Biochemist: What is the target, and what does the binder start from?

Structural biologist: The target is the Bacillus competence protein ComK, or possibly one domain of it: MHDEDSIHAISNSLMMLLPYKDPLYRTQIHTTQGILYSPKTPLELIKELIISHNFSTYEGRRKAISQKWDLQQNAPIPIDHRRFICAIPTKSPNAWECIWVFYKAIKKIKKGPNKQAILYFCNGDIETLPISYYKMKQQWRKAGNILAQMIMEDFHNGFLY

The starting nanobody is: QVQLQESGGGLVQPGGSLRLSCIASGRTSSIIAMGWFRQVPGKERTFVSGIVTIGDRTYYVNSVKGRFTISRDRAKNTVYLQMNSLKPEDTAVYYCAASLEDSRRFYWGQGTQVTVSS

Here is the predicted structure of the unmutated complex.
């Protein structure tokens, strides 16, 4: 009964949104404080974050990001760039297997035995994801580039106010 | 929440060099960008160079590219501006600025005078 603004309220603690196969729940939410479950899909939760943080739609924001940084599908989506909150898809957001990882939660990424990505989170958690090390690292770098440019544009232009 | 203290200004001949320093104290872990602005009397403060804490990404206004280098020492919470090949046009008061993740306003130092003159 008290979960409507829950994803927005915990945005600073988000680490991953994992698709979850369950009769009631669609997402396993990994946070710095533990695991939560939601009846909403990972993409539905991302859309809620964009509405609550940016007052915009997911499709509009995705298109703008893709165009500005000349990115194809799977562009990282900045949610709150001043707090380094950026959602990183591991594959097409429309794929049922897509996992969303949050930029600021990642401490480092190591290569696993089968060249998969092993994510070391800032809270000490370690997760191996079904994505190659090189693709995950590239996605993480793209998210950092987007965040940094948005911050500097605010700094350069925002000194006005 | 954050205090900024500049140093390193002074009088230098054209073609000379100066290194400005800006030490941050207080809630330094919340800083997302730092940089330098400069102001000539009677004119607006203008951007010179900035560094974003994500990857220490650096940015420069065109008039200083190739001559000025911004860098950061994370352990000392200090940002430097190395100014080479100085010109009379670089004469100004240089202000350090910081942006924090939880505030939309900038925090400013008191400024340090740079004078490039014969």
């Amino acid at each position: 009964m008290h979960d409507e603004d829950s994803i927005h309220a915990i945005s600073n603690s988000l680490m991953m949104l994992l698709p979850y196969k369950d009769p009631l729940y669609r997402t396993q939410i990994h946070t710095t404080q533990g695991i939560l479950y939601s009846p909403k899909t990972p993409l539905e939760l991302i859309k809620e974050l964009i509405i609550s943080h940016n007052f915009s739609t997911y499709e509009g924001r995705r298109k703008a990001i893709s165009q500005k940084w000349d990115l194809q599908q799977n562009a990282p989506i900045p949610i709150d760039h001043r707090r380094f909150i950026c959602a990183i898809p591991t594959k097409s957001p429309n794929a049922w297997e897509c996992i969303w990882v949050f930029y600021k939660a990642i401490k480092k990424i190591k290569k696993g035995p089968n060249k998969q990505a092993i994510l070391y989170f800032c809270n000490g958690d370690i997760e191996t994801l079904p994505i190659s090390y090189y693709k995950m690292k590239q996605q993480w770098r793209k998210a950092g580039n987007i965040l940094a440019q948005m911050i500097m544009e605010d700094f350069h232009n925002g000194f006005l106010y | 929440q954050v205090q900024l203290q500049e140093s390193g200004g002074g009088l230098v001949q054209p073609g000379g060099s100066l290194r400005l320093s800006c030490i941050a104290s207080g809630r330094t872990s919340s800083i997302i960008a730092m940089g330098w602005f400069r102001q000539v009397p009677g004119k607006e403060r203008t951007f010179v160079s900035g560094i974003v804490t994500i990857g220490d990404r650096t940015y420069y206004v065109n008039s200083v590219k190739g001559r000025f280098t911004i860098s950061r020492d994370r352990a000392k919470n200090t940002v430097y501006l190395q100014m080479n090949s100085l010109k009379p046009e670089d004469t100004a008061v240089y202000y350090c600025a910081a942006s924090l993740e939880d505030s939309r306003r900038f925090y400013w130092g008191q400024g340090t005078q740079v004078t490039v003159s014969s």

Every structure and outcome here is computed, and none is measured. Numbering runs sequentially along each chain, with no antibody scheme.

Biochemist: How does it sit?

Structural biologist: It lies along a helical stretch of ComK, from Gly144 to Phe159. The binder's CDR2 covers the Ala148 end, while framework Phe37 and Phe47, Ala33 of CDR1 and parts of CDR3 gather around the target's Phe155. CDR3 also hydrogen-bonds to Arg82, in a ComK loop.

Biochemist: Taking the binder's swaps step by step, each against the incumbent, what does I32T in CDR1 do?

Structural biologist: It gives a predicted loss. Ile32 rests against the target's Arg82, Phe84 and Ile151, but threonine keeps only Phe84, and CDR2 loses contact with ComK's Leu147 and Asn145. A smaller, more polar side chain probably fills this greasy spot poorly.

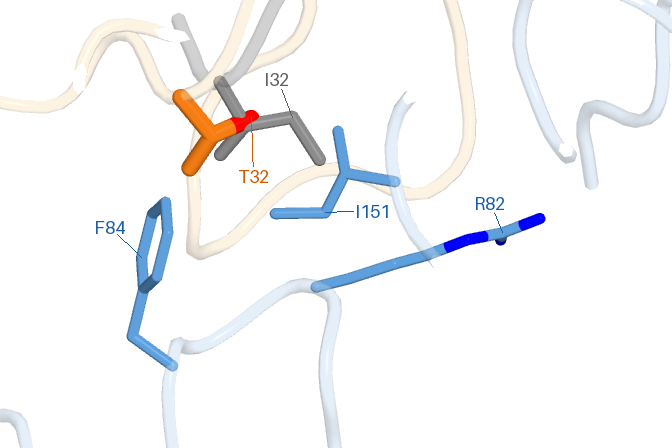
I32T with target Arg82, Phe84 and Ile151; in close-ups the old side chain is gray, the new one orange and the target blue. In every panel, a dashed line is a polar contact in that particular model; some don't hold up in repeat predictions, and the text doesn't count them.

Biochemist: And G35A in CDR1 with G50L in CDR2?

Structural biologist: Predicted affinity decreases. The glycines only graze ComK, whereas both replacements meet its Phe155 and Leu50 also meets Met152. However, the binder's Phe47 loses Phe155 and Val52 loses Met152, so the added bulk may simply displace existing contacts. The two effects can't be separated.

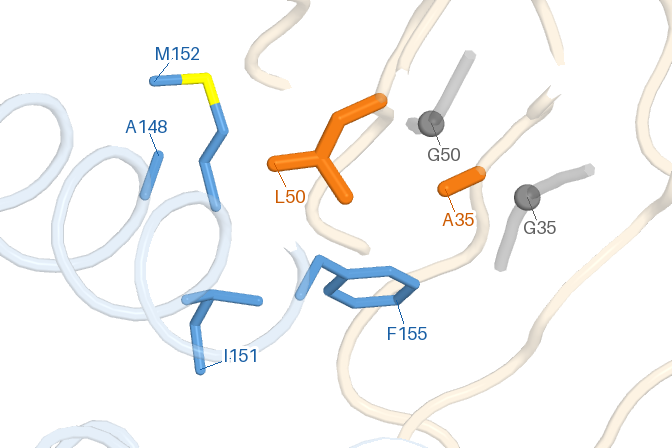
G50L and G35A near target Met152 and Phe155.

Biochemist: What about I32E?

Structural biologist: That is a large predicted loss, and the model finds no convincing way to dock it. Glutamate might seem a partner for the target's Arg82, but it would also bring charge against Phe84 and Ile151, which likely need a hydrophobic neighbor.

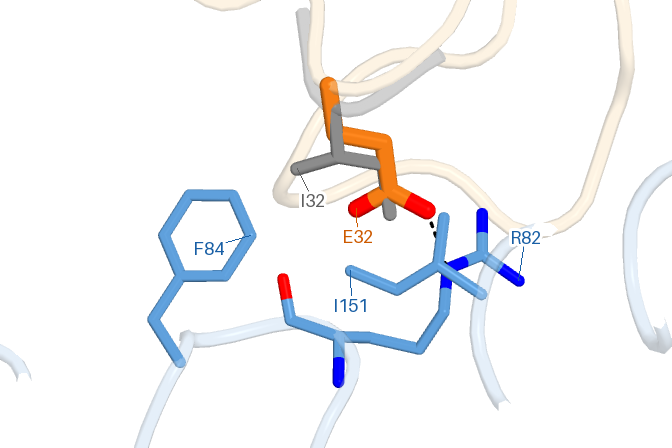
I32E near target Arg82, Phe84 and Ile151.

Biochemist: How do T53I and I54F fare together in CDR2?

Structural biologist: The pair is much less likely to bind, by the model. Position 53 goes from brushing the target's Phe84 to no consistent contact. Ile54 nestles among ComK's Phe84, Tyr103, Gly144, Leu147 and Ala148, while phenylalanine reaches only the aromatics. This step alone can't assign the blame.

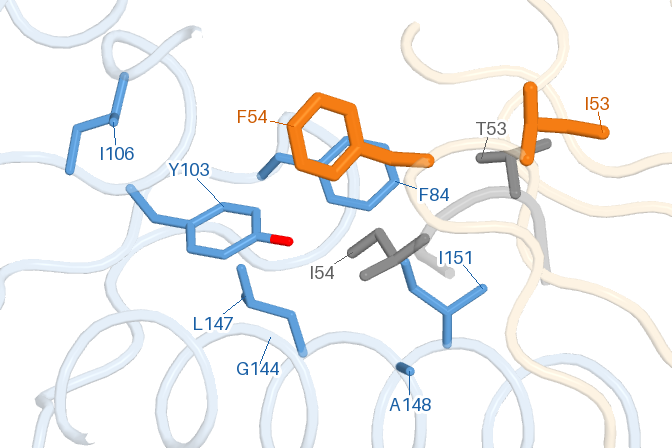
I54F and T53I with target Phe84, Tyr103, Gly144, Leu147 and Ala148.

Biochemist: What happens with R57Q, also in CDR2?

Structural biologist: Predicted affinity increases, and this becomes the incumbent. Glutamine keeps arginine's hydrogen bond to the target's Asn145 and its contact with Ala148, though it no longer leans on Asn145. The binder's Tyr59 picks up Gln149. A shorter, neutral side chain may make the same bond with less crowding.

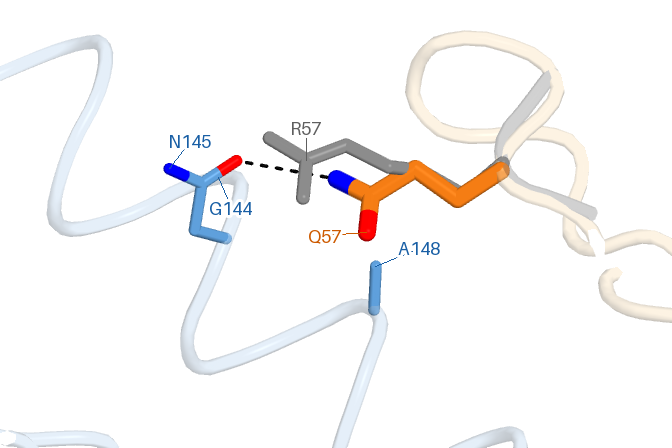
R57Q beside target Gly144, Asn145 and Ala148.

Biochemist: And I54F alone, on that background?

Structural biologist: Predicted affinity decreases sharply. Again the ring keeps the target's Phe84 and Tyr103 but gives up Gly144, Leu147 and Ala148. This swap could therefore account for the earlier pair's result. The pocket seems shaped for a compact, branched side chain.

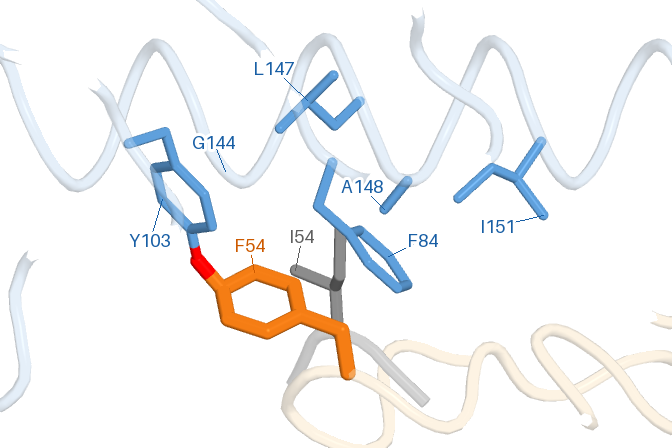
I54F among target Phe84, Tyr103, Gly144, Leu147 and Ala148.

Biochemist: What does V52L do in the same loop?

Structural biologist: It brings a large predicted loss. Leucine meets the same target residues as valine: Ala148, Ile151 and Met152. Yet although the binder's Tyr59 gains Ala148, Ile54 loses Gly144 and Leu147, and Gln57 loses its hydrogen bond. The extra carbon may lever CDR2 away from the helix.

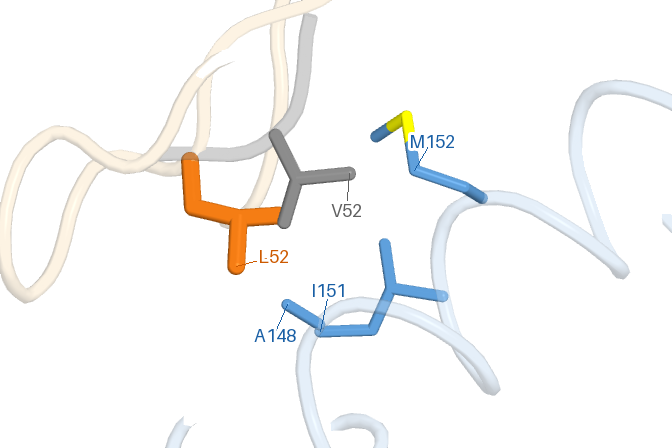
V52L against target Ala148, Ile151 and Met152.

Biochemist: How about Y59W, further along CDR2?

Structural biologist: Predicted affinity is essentially unchanged, so the incumbent stays. Tryptophan keeps tyrosine's contacts with the target's Gln149 and Met152 and adds Ala148. There seems to be room for a larger ring, but little reward.

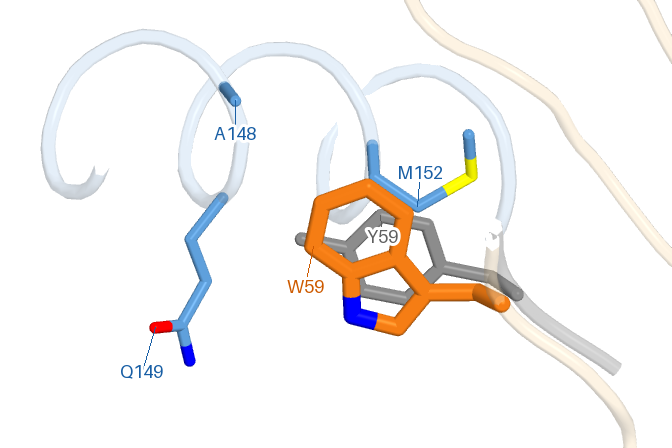
Y59W beside target Ala148, Gln149 and Met152.

Biochemist: And V52M with R104G in CDR3?

Structural biologist: By the model, that is far less likely to bind, and no reliable complex emerges. Val52 fits against the target's helix, while the binder's Arg104 has no lasting contact in the incumbent. Methionine may be too long, or glycine may loosen CDR3; neither is tested alone.

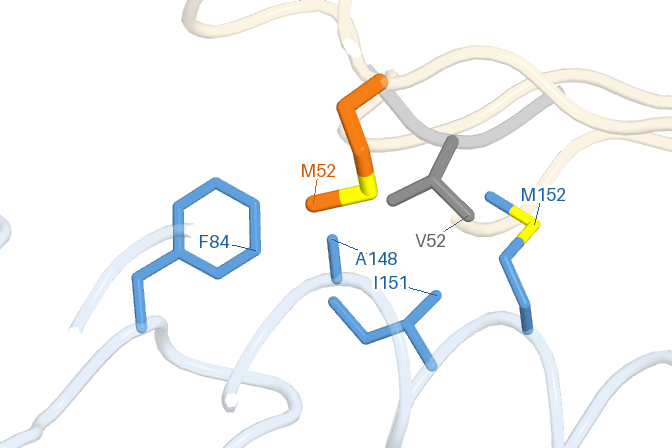
V52M near target Ala148, Ile151 and Met152.

Biochemist: What comes of S99R in CDR3?

Structural biologist: A large predicted loss. Ser99 hydrogen-bonds to the target's Arg82, whereas arginine puts a positive charge beside it. Contact with Phe155 survives, but the backbone hydrogen bonds from the binder's Leu100 and Ser103 to Arg82 disappear. Repulsion and bulk plausibly break up the whole arrangement.

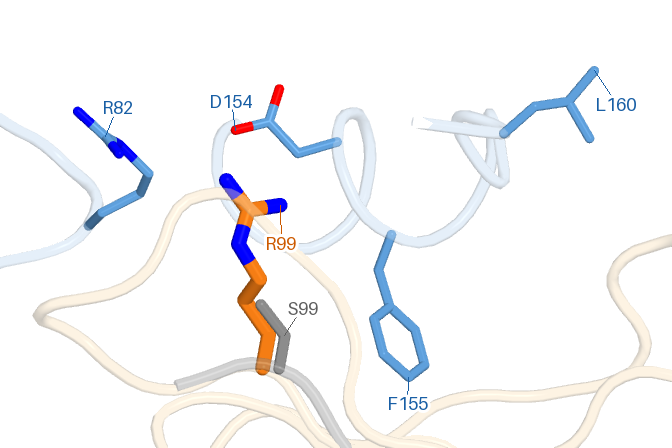
S99R near target Arg82 and Phe155.

Biochemist: What about A33S in CDR1?

Structural biologist: The model makes it less likely to bind. Both residues touch the target's Phe155, so the contacts don't explain it. Perhaps a hydroxyl is costly to bury against that ring.

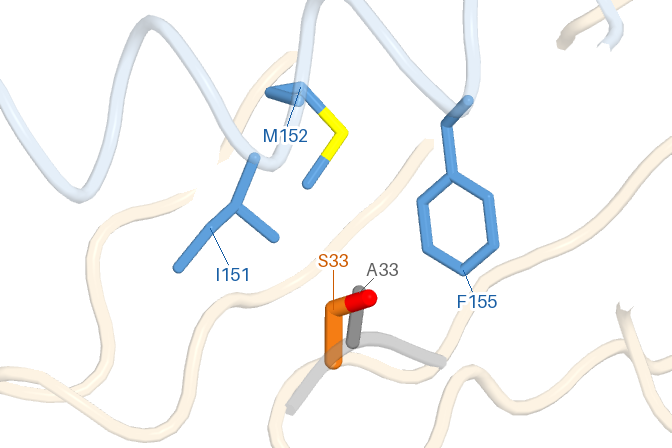
A33S with target Ile151, Met152 and Phe155.

Biochemist: And V52T?

Structural biologist: Predicted affinity decreases greatly. Threonine is about valine's size but retains only the target's Ala148, dropping Ile151 and Met152. The binder's Ile54 also loses Gly144, and Tyr59 loses Gln149. Taken with leucine, this suggests the position needs both valine's shape and its nonpolar surface.

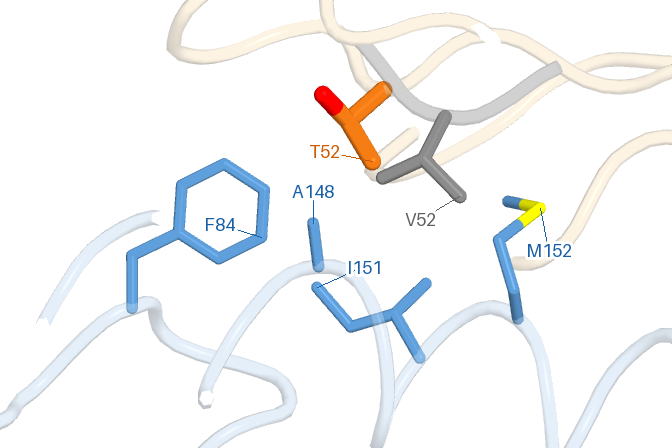
V52T near target Ala148, Ile151 and Met152.

Biochemist: How does I32L go with R104P?

Structural biologist: The predicted loss is large, with no trustworthy placement on ComK. Leucine is as hydrophobic as isoleucine but branches differently, which might matter against the target's Phe84 and Ile151. Proline could equally distort CDR3, so the cause stays open.

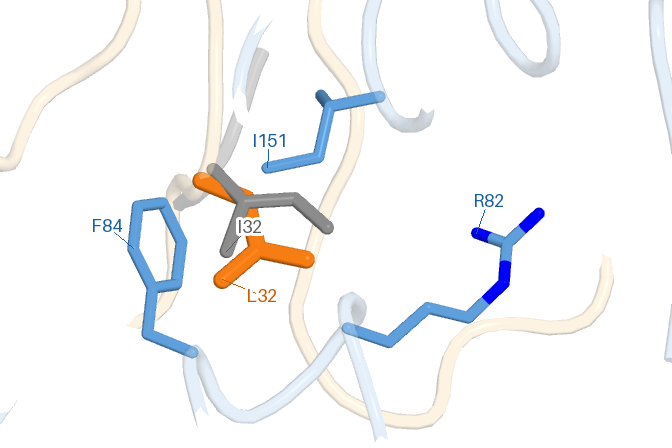
I32L near target Arg82, Phe84 and Ile151.

Biochemist: And A98F with R104V, both in CDR3?

Structural biologist: They are less likely to bind, by the model. Position 98 only skims the target's Phe155 before and after, and Val104 merely brushes Arg82. The contacts offer no explanation, though the loop's own shape may be affected.

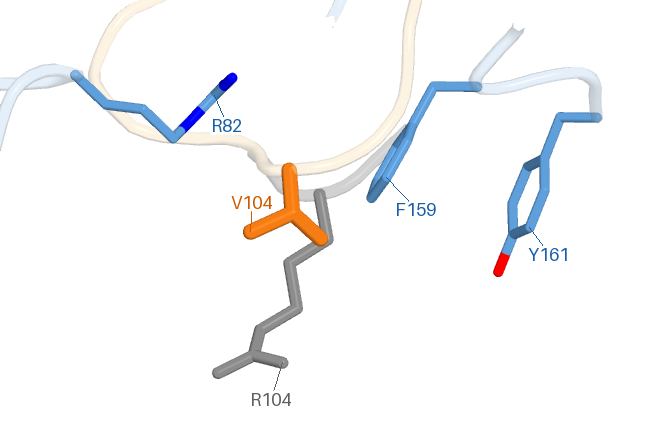
R104V near target Arg82, Phe159 and Tyr161.

Biochemist: What does Y59R do?

Structural biologist: It yields a predicted gain and joins Gln57 in the new incumbent. Arginine gives up the target's Gln149 but keeps Met152, forms a salt bridge with Glu153, and both touches and hydrogen-bonds to His156. Elsewhere, the binder's Phe47 loses Met152 and Ile54 loses ComK's Tyr103. Since tryptophan made no difference, the benefit probably comes from reaching polar partners.

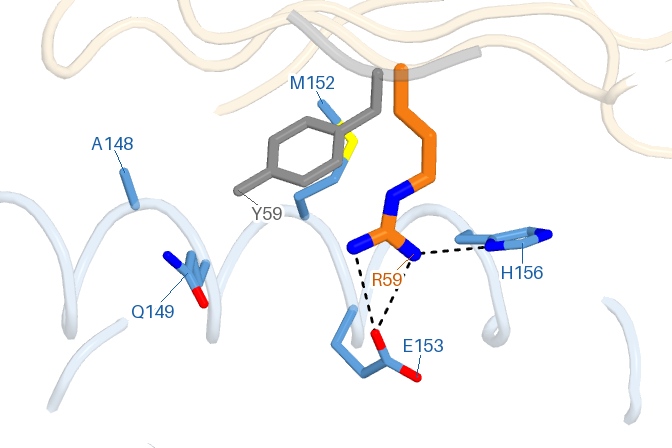
Y59R with target Gln149, Met152, Glu153 and His156.

Biochemist: What about G50F with S99V?

Structural biologist: Predicted affinity decreases steeply, and the model can't place the binder with confidence. Valine can't make serine's side-chain hydrogen bond to the target's Arg82, and phenylalanine may crowd Met152 and Phe155 where glycine left space. Either could be responsible.

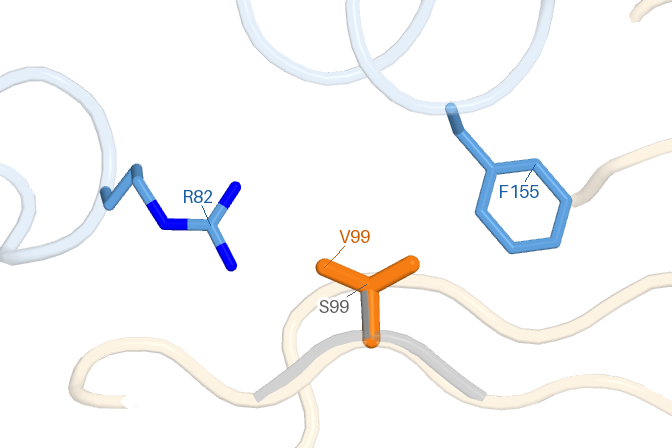
S99V, laid onto the earlier design's pose, near target Arg82 and Phe155.

Biochemist: And E101S with F106N in CDR3?

Structural biologist: This pair is more likely to bind, by the model, and both swaps enter the incumbent. Position 101 only grazes the target's Arg82 and Arg83 either way. Phe106 lies against Phe155 and Gly158, while asparagine just skims them and Phe159. The binder's Ile54 regains ComK's Tyr103, but Ser99 loses Phe155 and Arg59 no longer leans on His156, though their hydrogen bond remains. These contacts don't readily explain the gain, and neither swap can be credited alone.

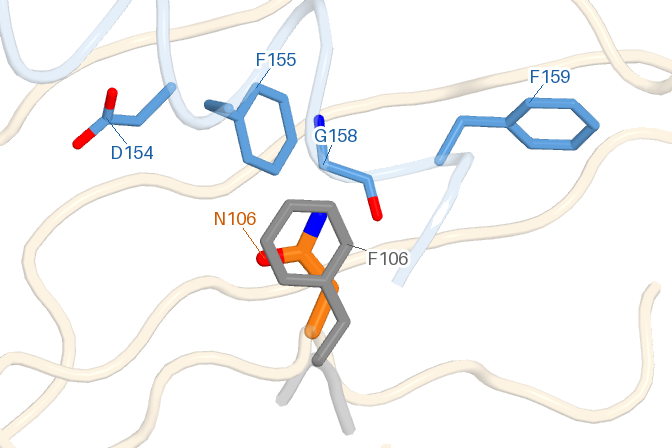
F106N near target Phe155, Gly158 and Phe159.

Biochemist: How do A33Y and I54Q fare?

Structural biologist: They produce a large predicted loss. Tyr33 extends from the target's Phe155 to Ile151 and Met152, but Gln54 keeps only Phe84 and Tyr103, as phenylalanine did. The binder's Val52 gains Phe84 and Ser99 regains Phe155, while Phe47 loses Phe155 and Arg59 loses its salt bridge and hydrogen bond. Crowding at 33, polarity at 54, or both may shift the binder.

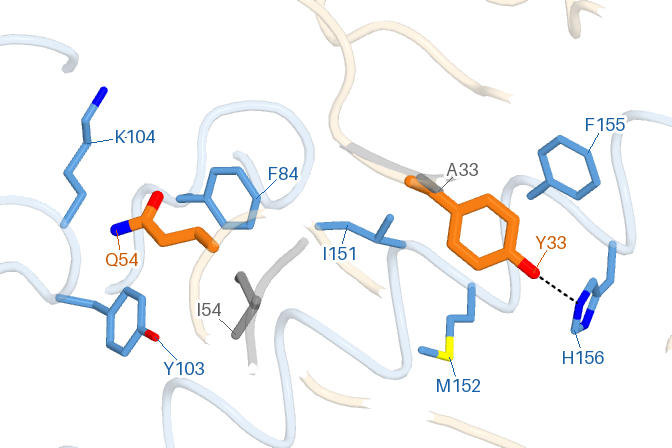
I54Q and A33Y with target Phe84, Tyr103, Ile151, Met152 and Phe155.

Biochemist: Which design comes out best overall?

Structural biologist: The one carrying R57Q, Y59R, E101S and F106N. It shows a large predicted gain over the start, with a confidently modelled interface: QVQLQESGGGLVQPGGSLRLSCIASGRTSSIIAMGWFRQVPGKERTFVSGIVTIGDQTRYVNSVKGRFTISRDRAKNTVYLQMNSLKPEDTAVYYCAASLSDSRRNYWGQGTQVTVSS

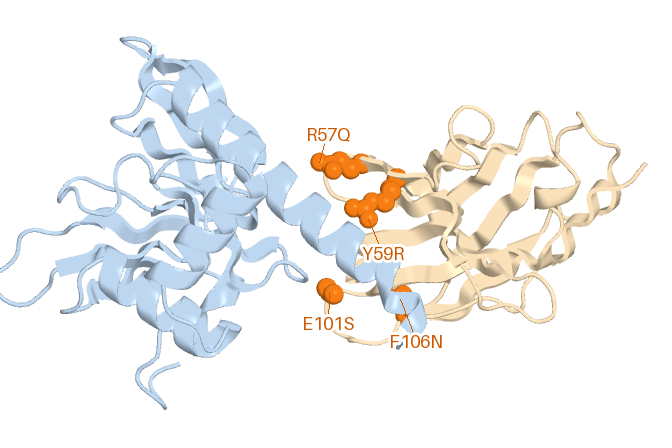
The final complex, with ComK pale blue, the binder pale orange and the side chains that differ from the start as orange spheres.

Biochemist: So what does ComK want from a binder?

Structural biologist: The predictions favor a closely fitted hydrophobic center. That means the binder's Ile32 against the target's Phe84 and Ile151, Val52 against Ala148, Ile151 and Met152, and Ile54 in the pocket by Gly144 and Leu147. ComK's Phe155 is cradled by the binder's Ala33, Phe37, Phe47 and Ala97, with Phe37 and Trp108 meeting Phe159.

Around that center, they favor matched polar groups: the binder's Gln57 for Asn145, Arg59 for Glu153 and His156, and Ser99 with the nearby CDR3 backbone for Arg82. Ser101 and Asn106 are favored as a pair.

They disfavor polar replacements at binder positions 32, 33 and 52, larger side chains at 52 and 54, and arginine at 99 beside the target's Arg82. Filling in the glycines at 35 and 50 also looks unpromising, though that evidence comes only from paired swaps.